An arginine on a target helix stood out at this site, its long, positively charged side chain surrounded by aromatic, aliphatic and acidic residues of an antibody Fv. The target was a PTS EIIA type-4 domain-containing protein from Holdemania, possibly a single domain of it. All structures and binding effects here were model predictions, and experiments might show something different.

Target sequence: MRYLIAGHGDYAQGVLNTLKFFKDDLNNVDLLPYNNDFEQQLQAYLDRRDPAEPLCVVTDLVGGSVNLEAMRQLQTRDFYLISGANISLLLEMLFSEVSDGAQIEEIVNAAKDQMVYVNAMMGARSE

Starting Fv: VH: QVQLQQSGGGLVQPGGSMKIFCAASGFKFKIYVVDWVRQSPEKGLEWVAEIKIAKNGGETYYAESVKGRFTITRDDSKSRMSLQMNSLRAEDTGIYYCSGGLDFLEYWGQGTTVTVSS VL: DIQLTQTPLSLPVSLGDQASISCRSSQSLVDSDGKNMLHWYLQKPGQSPKLLIYKASVRESGVPDRFSGSGSGTDFTLKISSVEAEDLGVYFCSQNYGLTTFGGGTKLEIK

Backbone model:
């Protein structure tokens, strides 16, 4: 599985840098920061990639400009698309060597449990 | 293959009512913003109405020229939308297109003619 | 409402000519992400409009390289580097920065 991380600002680089603390080999992770030519650059990336290698595109914000353009491309192209990913989700995908959409959906559903308001979870300290 | 198929239309007298329809196939209709746009020789292309996706509240918007007379609705379970047109005027005559997209008009139906004439 | 003014209204050409169509907006169409919310459509005779260019400069899938869009803010241009017979029809610009509006159209026709 190849990953393309796309987002505003330093999102893509920040995610990659974080993943490097946990996994040594990230040669299967590409970055595409949002910019004035993002749409053309995404199209070029999708045109030149190895179609035999499955792709998962990771976007920063559901319904944001990056996600919407990826969704437009998904209407005519074959790849997986996730958005709003936490680090737990991305680590599970990288270590589990995910190969299909059903596995992605299971990992996404499990990763939602890693978004917690810790004060409420601890309970006894929030009086 | 994304397709928008329109139905309805025809001749109606001034003050009359008509409902026109748009059916979608080849994509998940519920994620699309959907619009009606009309065309006449006098005014060219004129935006008429829009309905947002249900996930974002399903808000409706209307051109000032049709507000209060026209109602746009969608039925995502049937991949269908409609435009109810009441109190029709001669100036409502034209070709009506349904159109849709994720955030702008990407796909267009074939058009249906509405003629408001005595 | 945001007004879009297209020029020329009619553009007679010979096949193989370069064509240039202008669209001017009454206000800036740049959104919070720095994108121009201006789109180009072609309506061939007897057909509905078809998307050519979105966000000022991005070609829709299947649109030939001879079409290009440029401009920012209020001034936008659609260019056809070498006109072919299938390019004939009426060209419209449209914006969705605010409530959707359309330009008046430019008819591309043979001399």
């Amino acid at each position: 599985m190849r990953y393309l991380i796309a987002g505003h600002g330093d999102y893509a680089q920040g995610v990659l840098n974080t993943l490097k603390f946990f996994k040594d080999d990230l040669n299967n992770v590409d970055l595409l920061p949002y910019n004035n030519d993002f749409e053309q650059q995404l199209q070029a990336y999708l045109d030149r990639r190895d179609p035999a290698e499955p792709l998962c595109v990771v976007t920063d914000l559901v319904g944001g400009s990056v996600n919407l353009e990826a969704m437009r491309q998904l209407q005519t192209r074959d790849f997986y698309l996730i958005s709003g990913a936490n680090i737990s989700l991305l680590l599970e995908m990288l270590f589990s060597e995910v190969s299909d959409g059903a596995q992605i959906e299971e990992i996404v559903n499990a990763a939602k449990d890693q978004m917690v308001y810790v004060n409420a979870m601890m309970g006894a300290r929030s009086e | 293959q994304v397709q928008l198929q329109q139905s309805g239309g025809g001749l109606v007298q001034p003050g009359g009512s008509m409902k026109i329809f748009c059916a979608a196939s080849g994509f998940k209709f519920k994620i699309y913003v959907v619009d009606w746009v009309r065309q006449s020789p006098e005014k060219g292309l004129e935006w008429v109405a829009e309905i947002k996706i249900a996930k974002n509240g399903g808000e409706t918007y209307y051109a000032e020229s049709v507000k209060g007379r026209f109602t746009i609705t969608r039925d995502d379970s049937k991949s269908r939308m409609s435009l109810q047109m009441n109190s029709l005027r001669a100036e409502d005559t034209g070709i009506y297109y349904c159109s849709g997209g994720l955030d702008f008009l990407e796909y267009w139906g074939q058009g249906t003619t509405v003629t408001v004439s005595s | 409402d945001i007004q879009l003014t297209q020029t020329p209204l009619s553009l007679p050409v010979s096949l193989g000519d370069q064509a240039s169509i202008s669209c001017r907006s009454s206000q800036s169409l740049v959104d919070s992400d720095g994108k121009n919310m201006l789109h180009w459509y072609l309506q061939k005779p007897g057909q509905s409009p078809k998307l050519l260019i979105y966000k000022a400069s991005v070609r829709e899938s299947g649109v030939p390289d001879r079409f290009s869009g440029s401009g920012s803010g209020t001034d936008f241009t659609l260019k056809i580097s070498s006109v072919e017979a299938e390019d004939l029809g009426v060209y419209f610009c449209s914006q969705n920065y605010g409530l959707t509006t359309f330009g008046g159209g430019t008819k591309l026709e043979i001399k």

Binder residues carry HC (heavy chain) or LC (light chain), numbered sequentially along each chain, and unlabelled residues belong to the target. The arginine, R72, lay in a helical stretch with L68, E69, M71 and Q75. Another helix supplied E39, Q40 and Q43, and loops contributed H8 and Y34 through D37. Each candidate was made from, and compared with, the parent, meaning the best design up to that point.

The first candidate was HC I31V/Y107H. HC I31, in CDR-H1, only grazed M71, and HC Y107, in CDR-H3, only grazed Q75. From what the model said, the pair likely enhanced binding, and it became the parent. The valine still just brushed M71, while the histidine hydrogen-bonded to Q75. An imidazole suits a glutamine amide and may explain the gain, although neither swap was tested alone.

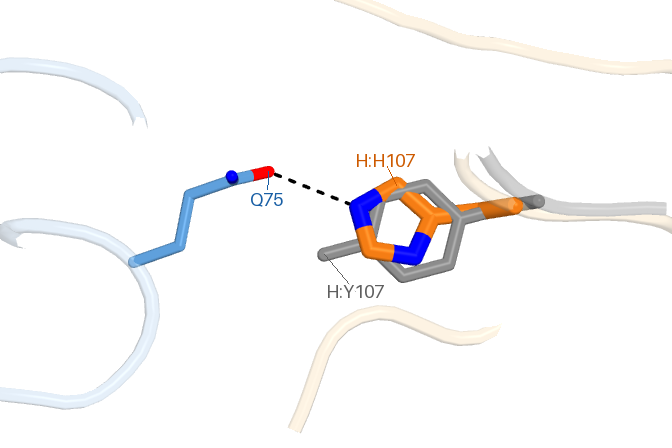
HC Y107H beside target Q75, with the old side chain in gray, the new one in orange and target residues in blue. These views use one predicted model apiece and draw its polar contacts as dashes; some don't hold up in repeat predictions, and the text doesn't count them.

LC D33E lengthened a CDR-L1 aspartate that lay against Y34 and hydrogen-bonded to S65. When it was introduced into the parent, predicted binding improved, and the swap was kept. The glutamate hydrogen-bonded to H8, Y34 and S65 while still resting on Y34. Its extra methylene probably let the carboxylate reach this polar cluster more comfortably. Elsewhere, HC V31 settled against M71 and HC Y32 lost its packing with Q75.

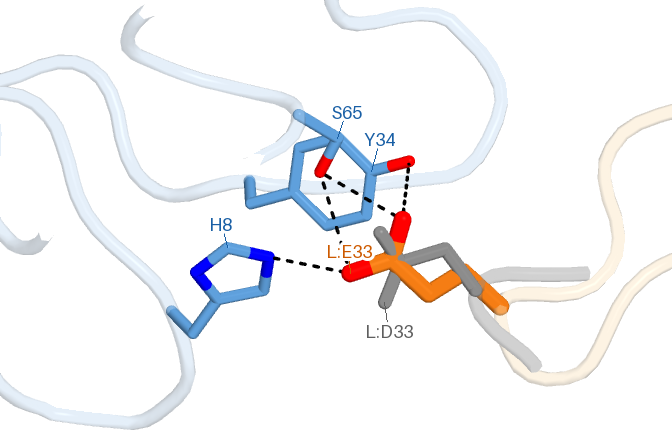
LC D33E with target H8, Y34 and S65.

Next came LC Y54V/S57T. The framework residue LC Y54 hydrogen-bonded to Q43 and E69 and lay against E69 and R72, while LC S57, in CDR-L2, hydrogen-bonded to Q40. The modelled interaction suffered badly. The valine merely skimmed R72 and the threonine Q40. HC D103 also lost a salt bridge to R72, and the LC R59 backbone its bond to Q43. Valine lacks tyrosine's reach and hydroxyl, a plausible cause, though either swap could have contributed.

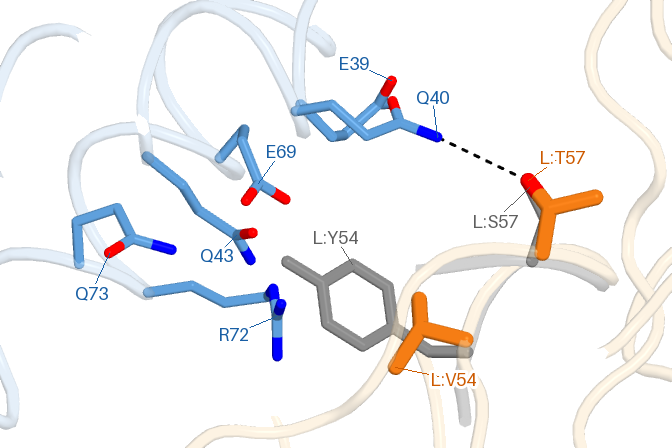
LC Y54V/S57T with target E39, Q40, Q43, E69, R72 and Q73.

LC K55N replaced a CDR-L2 lysine that formed a salt bridge with E39 but also sat near the like charge of R72. Modelled in complex with the target, the variant was seemingly a weaker binder. The asparagine hydrogen-bonded to E39, but LC E33 lost its bond to Y34, and LC K35 slipped from Y34 and the N35 backbone. The salt bridge was apparently worth more than relief from the repulsion.

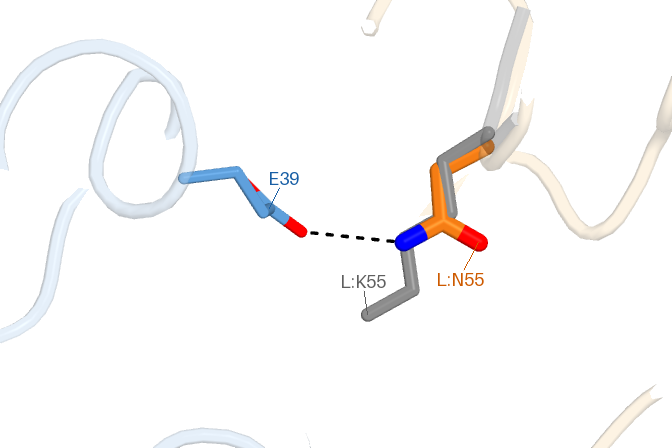
LC K55N beside target E39.

HC Y32E/F104Q exchanged two aromatics: HC Y32 in CDR-H1, hydrogen-bonded to Q75, and HC F104 in CDR-H3, which leaned on R72. The prediction was that this variant bound far worse. The glutamate kept a bond to Q75, but the glutamine hardly reached R72. The links from HC D103 to R72, HC H107 to Q75 and LC R59 to Q43 also disappeared. A flat ring can shelter an arginine side chain, so losing one may have loosened the site, though the swaps were not separated.

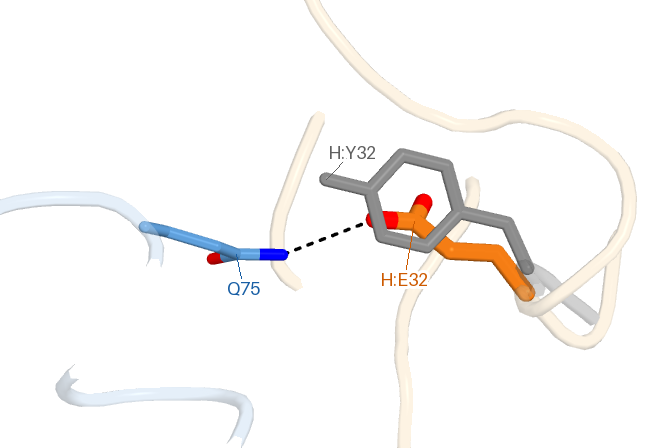
HC Y32E beside target Q75.

HC Y32V/H107N altered two residues that each hydrogen-bonded to Q75. According to the model, it likely diminished binding greatly. The valine made no lasting contact, and the asparagine only brushed Q75. Valine cannot hydrogen-bond through its side chain and asparagine was perhaps too short, leaving Q75 without either partner.

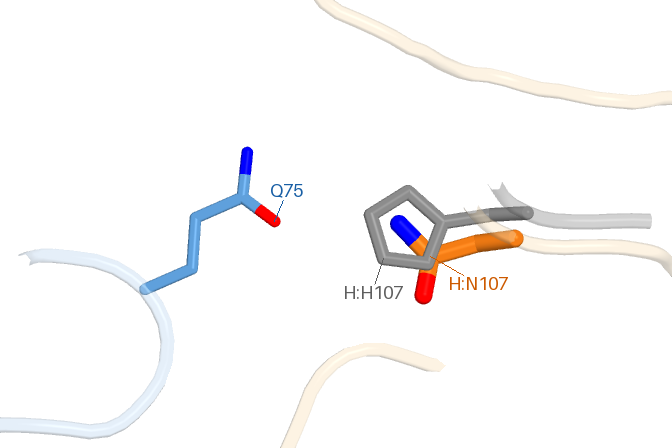
HC H107N beside target Q75.

LC S57R put a long, basic side chain in place of the serine that bonded to Q40. With this swap, predicted binding held about steady, and the parent was retained. The arginine reached the N36 backbone with a hydrogen bond and formed a salt bridge with D37. These gains may simply have offset the lost Q40 bond and the cost of ordering a flexible side chain.

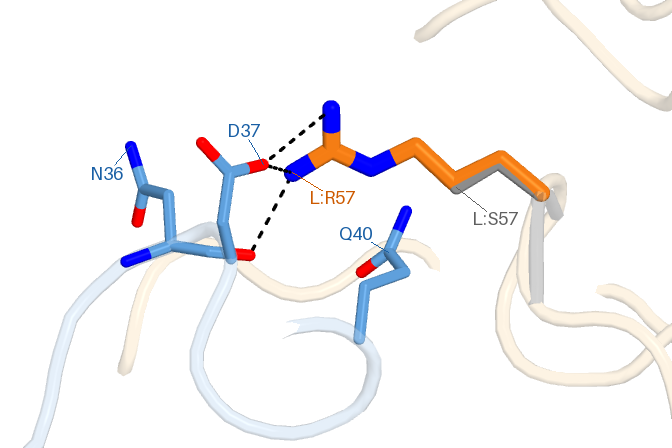
LC S57R with target N36, D37 and Q40.

LC E33R reversed the charge of the glutamate that engaged H8, Y34 and S65. The computed interaction suffered severely. The arginine bonded only to S65. A carboxylate accepts hydrogen bonds whereas a bulkier guanidinium donates them, so this cluster seemed to prefer an acceptor.

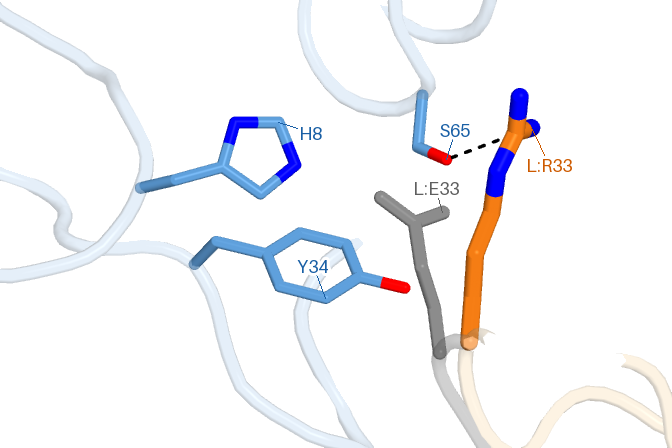
LC E33R with target H8, Y34 and S65.

LC S57R/E60A revisited the serine bonded to Q40 and also removed a CDR-L2 glutamate that had no persistent target contact. In the modelled complex this variant appeared to be a stronger binder, and it became the parent. The arginine again engaged the N36 backbone and D37, the alanine stayed clear of the target, and HC Y32 regained its packing with Q75. Since LC S57R alone had been neutral, LC E60A seemed to matter, by itself or in combination. Its contacts did not explain why, but shedding a negative charge may have helped opposite a rather acidic surface.

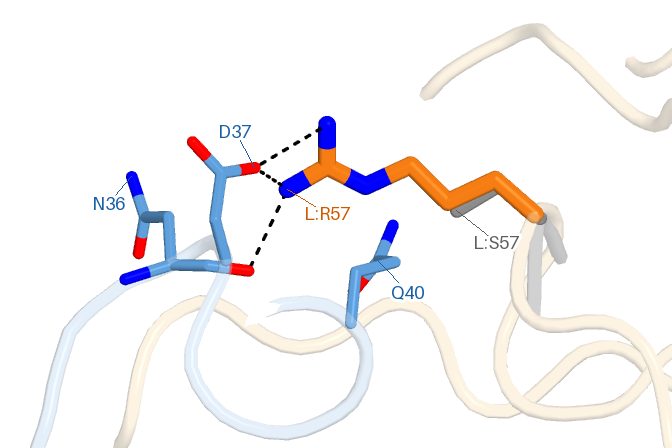
LC S57R, from the LC S57R/E60A candidate, with target N36, D37 and Q40.

HC Y32A trimmed away the tyrosine that now both bonded to Q75 and rested against it. The upshot was that the variant was expected to bind worse. The alanine had no stable contact with the target. This lone swap suggested that the tyrosine contributed in its own right, probably through both ring and hydroxyl.

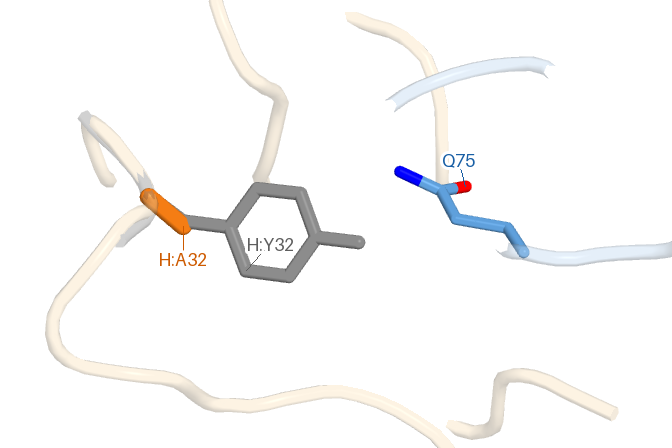
HC Y32A beside target Q75.

LC E33L placed a hydrophobic side chain where the glutamate bonded to H8, Y34 and S65. Going by the model, it likely weakened binding sharply. The leucine still lay against Y34 but made no hydrogen bonds, and HC L102 came away from L68. As with arginine here, the likely problem was the missing carboxylate, for which packing was no substitute.

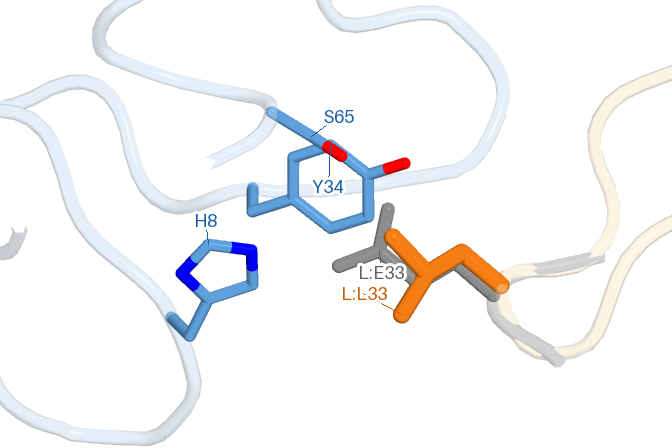
LC E33L with target H8, Y34 and S65.

HC D103N/F104Q changed neighbors in CDR-H3. The aspartate touched L68 and formed a salt bridge with R72, and the phenylalanine lay against R72. Once both swaps were introduced, predicted binding declined steeply. The asparagine touched and hydrogen-bonded to R72, but the glutamine lost hold of the target. HC V31, HC Y32 and HC L102 lost packing with M71, Q75 and L68 respectively, although LC V58 gained some with Q40. A neutral hydrogen bond apparently could not replace a charge and a ring together.

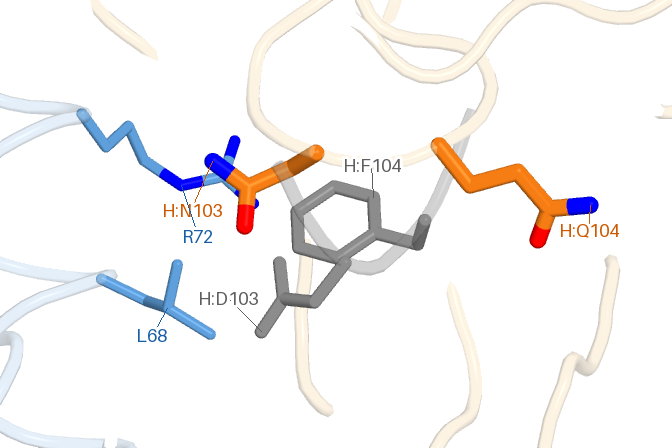
HC D103N/F104Q with target L68 and R72.

HC Y32N/D103Y replaced the tyrosine at Q75 and the aspartate at L68 and R72. The predicted interaction suffered heavily. The model could not place this Fv on the target reliably, so there were no new contacts to interpret. Putting a bulky ring where an acid had met R72, while shortening a partner of Q75, may have been too disruptive.

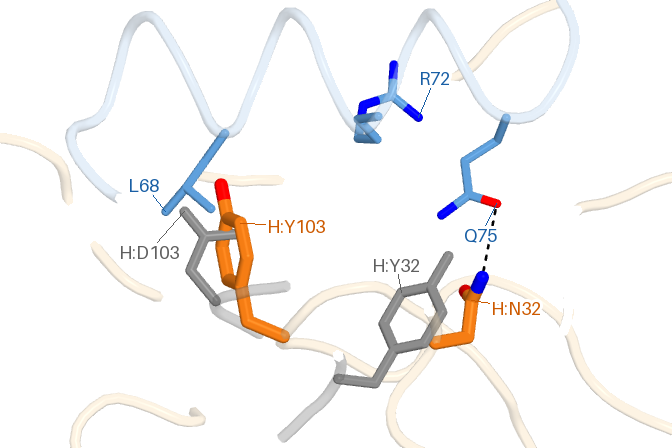
HC Y32N/D103Y with target L68, R72 and Q75.

HC E106P changed another CDR-H3 acid, which lay along R72 and formed a salt bridge with it. As modelled, the variant looked like a much weaker binder. The proline made no sustained contact, and HC L102 left L68. Contacts gained by HC F27 with Q75, LC K35 with E39 and LC Y54 with Q43 did not compensate. Either the lost charge or proline's constraint on the loop backbone could have been responsible.

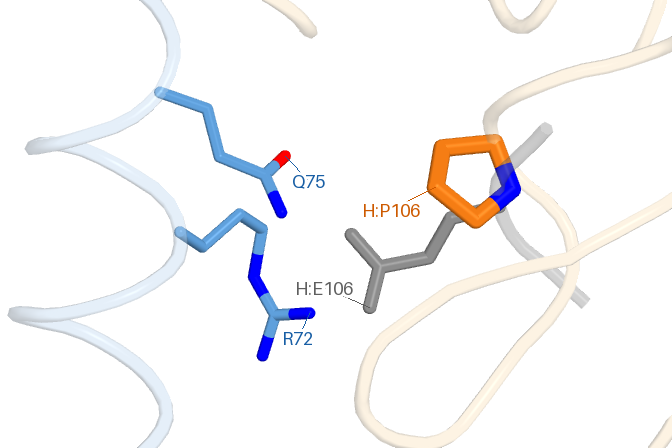
HC E106P with target R72 and Q75.

LC Y54T shortened the framework tyrosine that bonded to E69 and lay against E69 and R72. Here the model's verdict was much poorer binding. The threonine fell out of regular contact with the target. Although it carries a hydroxyl, it is about as short as the valine tried earlier, so this position probably needed the ring's reach and surface.

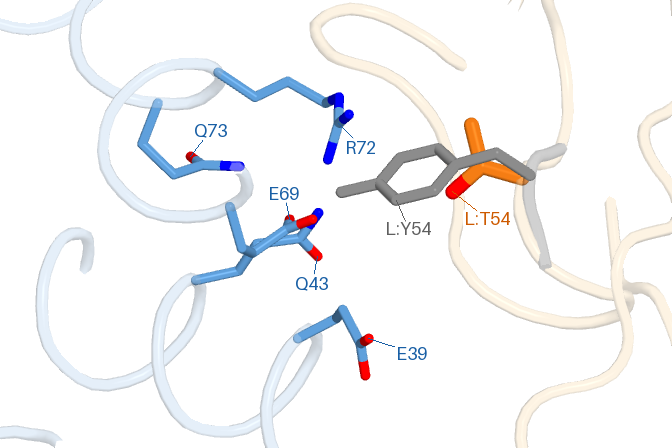
LC Y54T with target E39, Q43, E69, R72 and Q73.

LC R59T replaced a CDR-L2 arginine whose backbone hydrogen-bonded to Q43. From what the model said, it likely had little effect on binding, and the parent stayed. The threonine made the same bond, presumably because a main-chain contact depends little on the side chain.

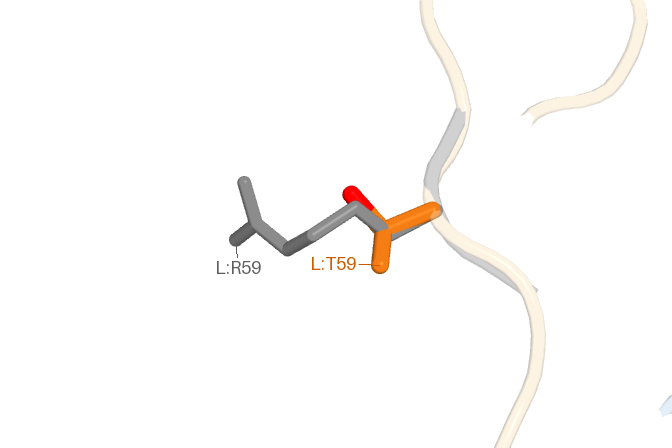
LC R59T, with no target residue close enough to be drawn.

The best design overall therefore carried HC I31V/Y107H and LC D33E/S57R/E60A. It was predicted to bind far better than the starting Fv, with a confidently modelled interface.

Final Fv: VH: QVQLQQSGGGLVQPGGSMKIFCAASGFKFKVYVVDWVRQSPEKGLEWVAEIKIAKNGGETYYAESVKGRFTITRDDSKSRMSLQMNSLRAEDTGIYYCSGGLDFLEHWGQGTTVTVSS VL: DIQLTQTPLSLPVSLGDQASISCRSSQSLVDSEGKNMLHWYLQKPGQSPKLLIYKARVRASGVPDRFSGSGSGTDFTLKISSVEAEDLGVYFCSQNYGLTTFGGGTKLEIK

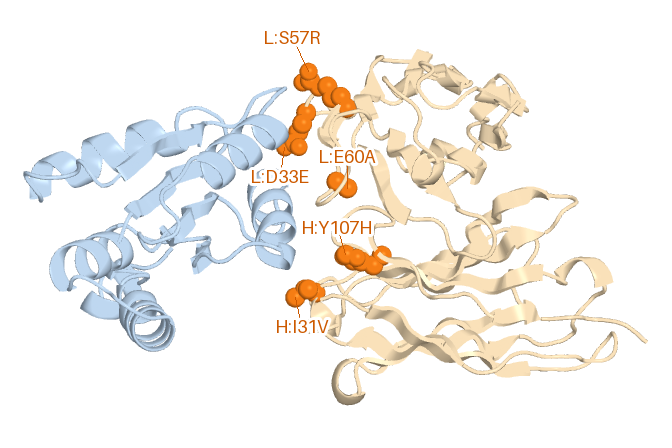
The whole final complex, with the target in pale blue, the binder in pale orange and side chains that differ from the start as orange spheres.

Taken together, the predictions favored enclosing R72 with acids at HC D103 and HC E106 and rings at HC F104 and LC Y54, with HC L102 covering L68 and M71 alongside. The evidence was most direct for HC E106 and LC Y54, since the other acid and ring were changed only in paired swaps. At Q75, the favored partners were hydrogen-bonding rings, HC Y32 and probably HC H107.

On the other side of the site, the cluster of H8, Y34 and S65 was best served by glutamate at LC 33, and E39 by a positive charge at LC 55. LC 59 tolerated a different side chain, and arginine at LC 57 came out ahead only alongside alanine at LC 60. The changes to avoid, by these predictions, were shrinking the interface aromatics, removing the acids around R72, neutralizing LC K55, and putting a basic or hydrophobic residue at LC 33.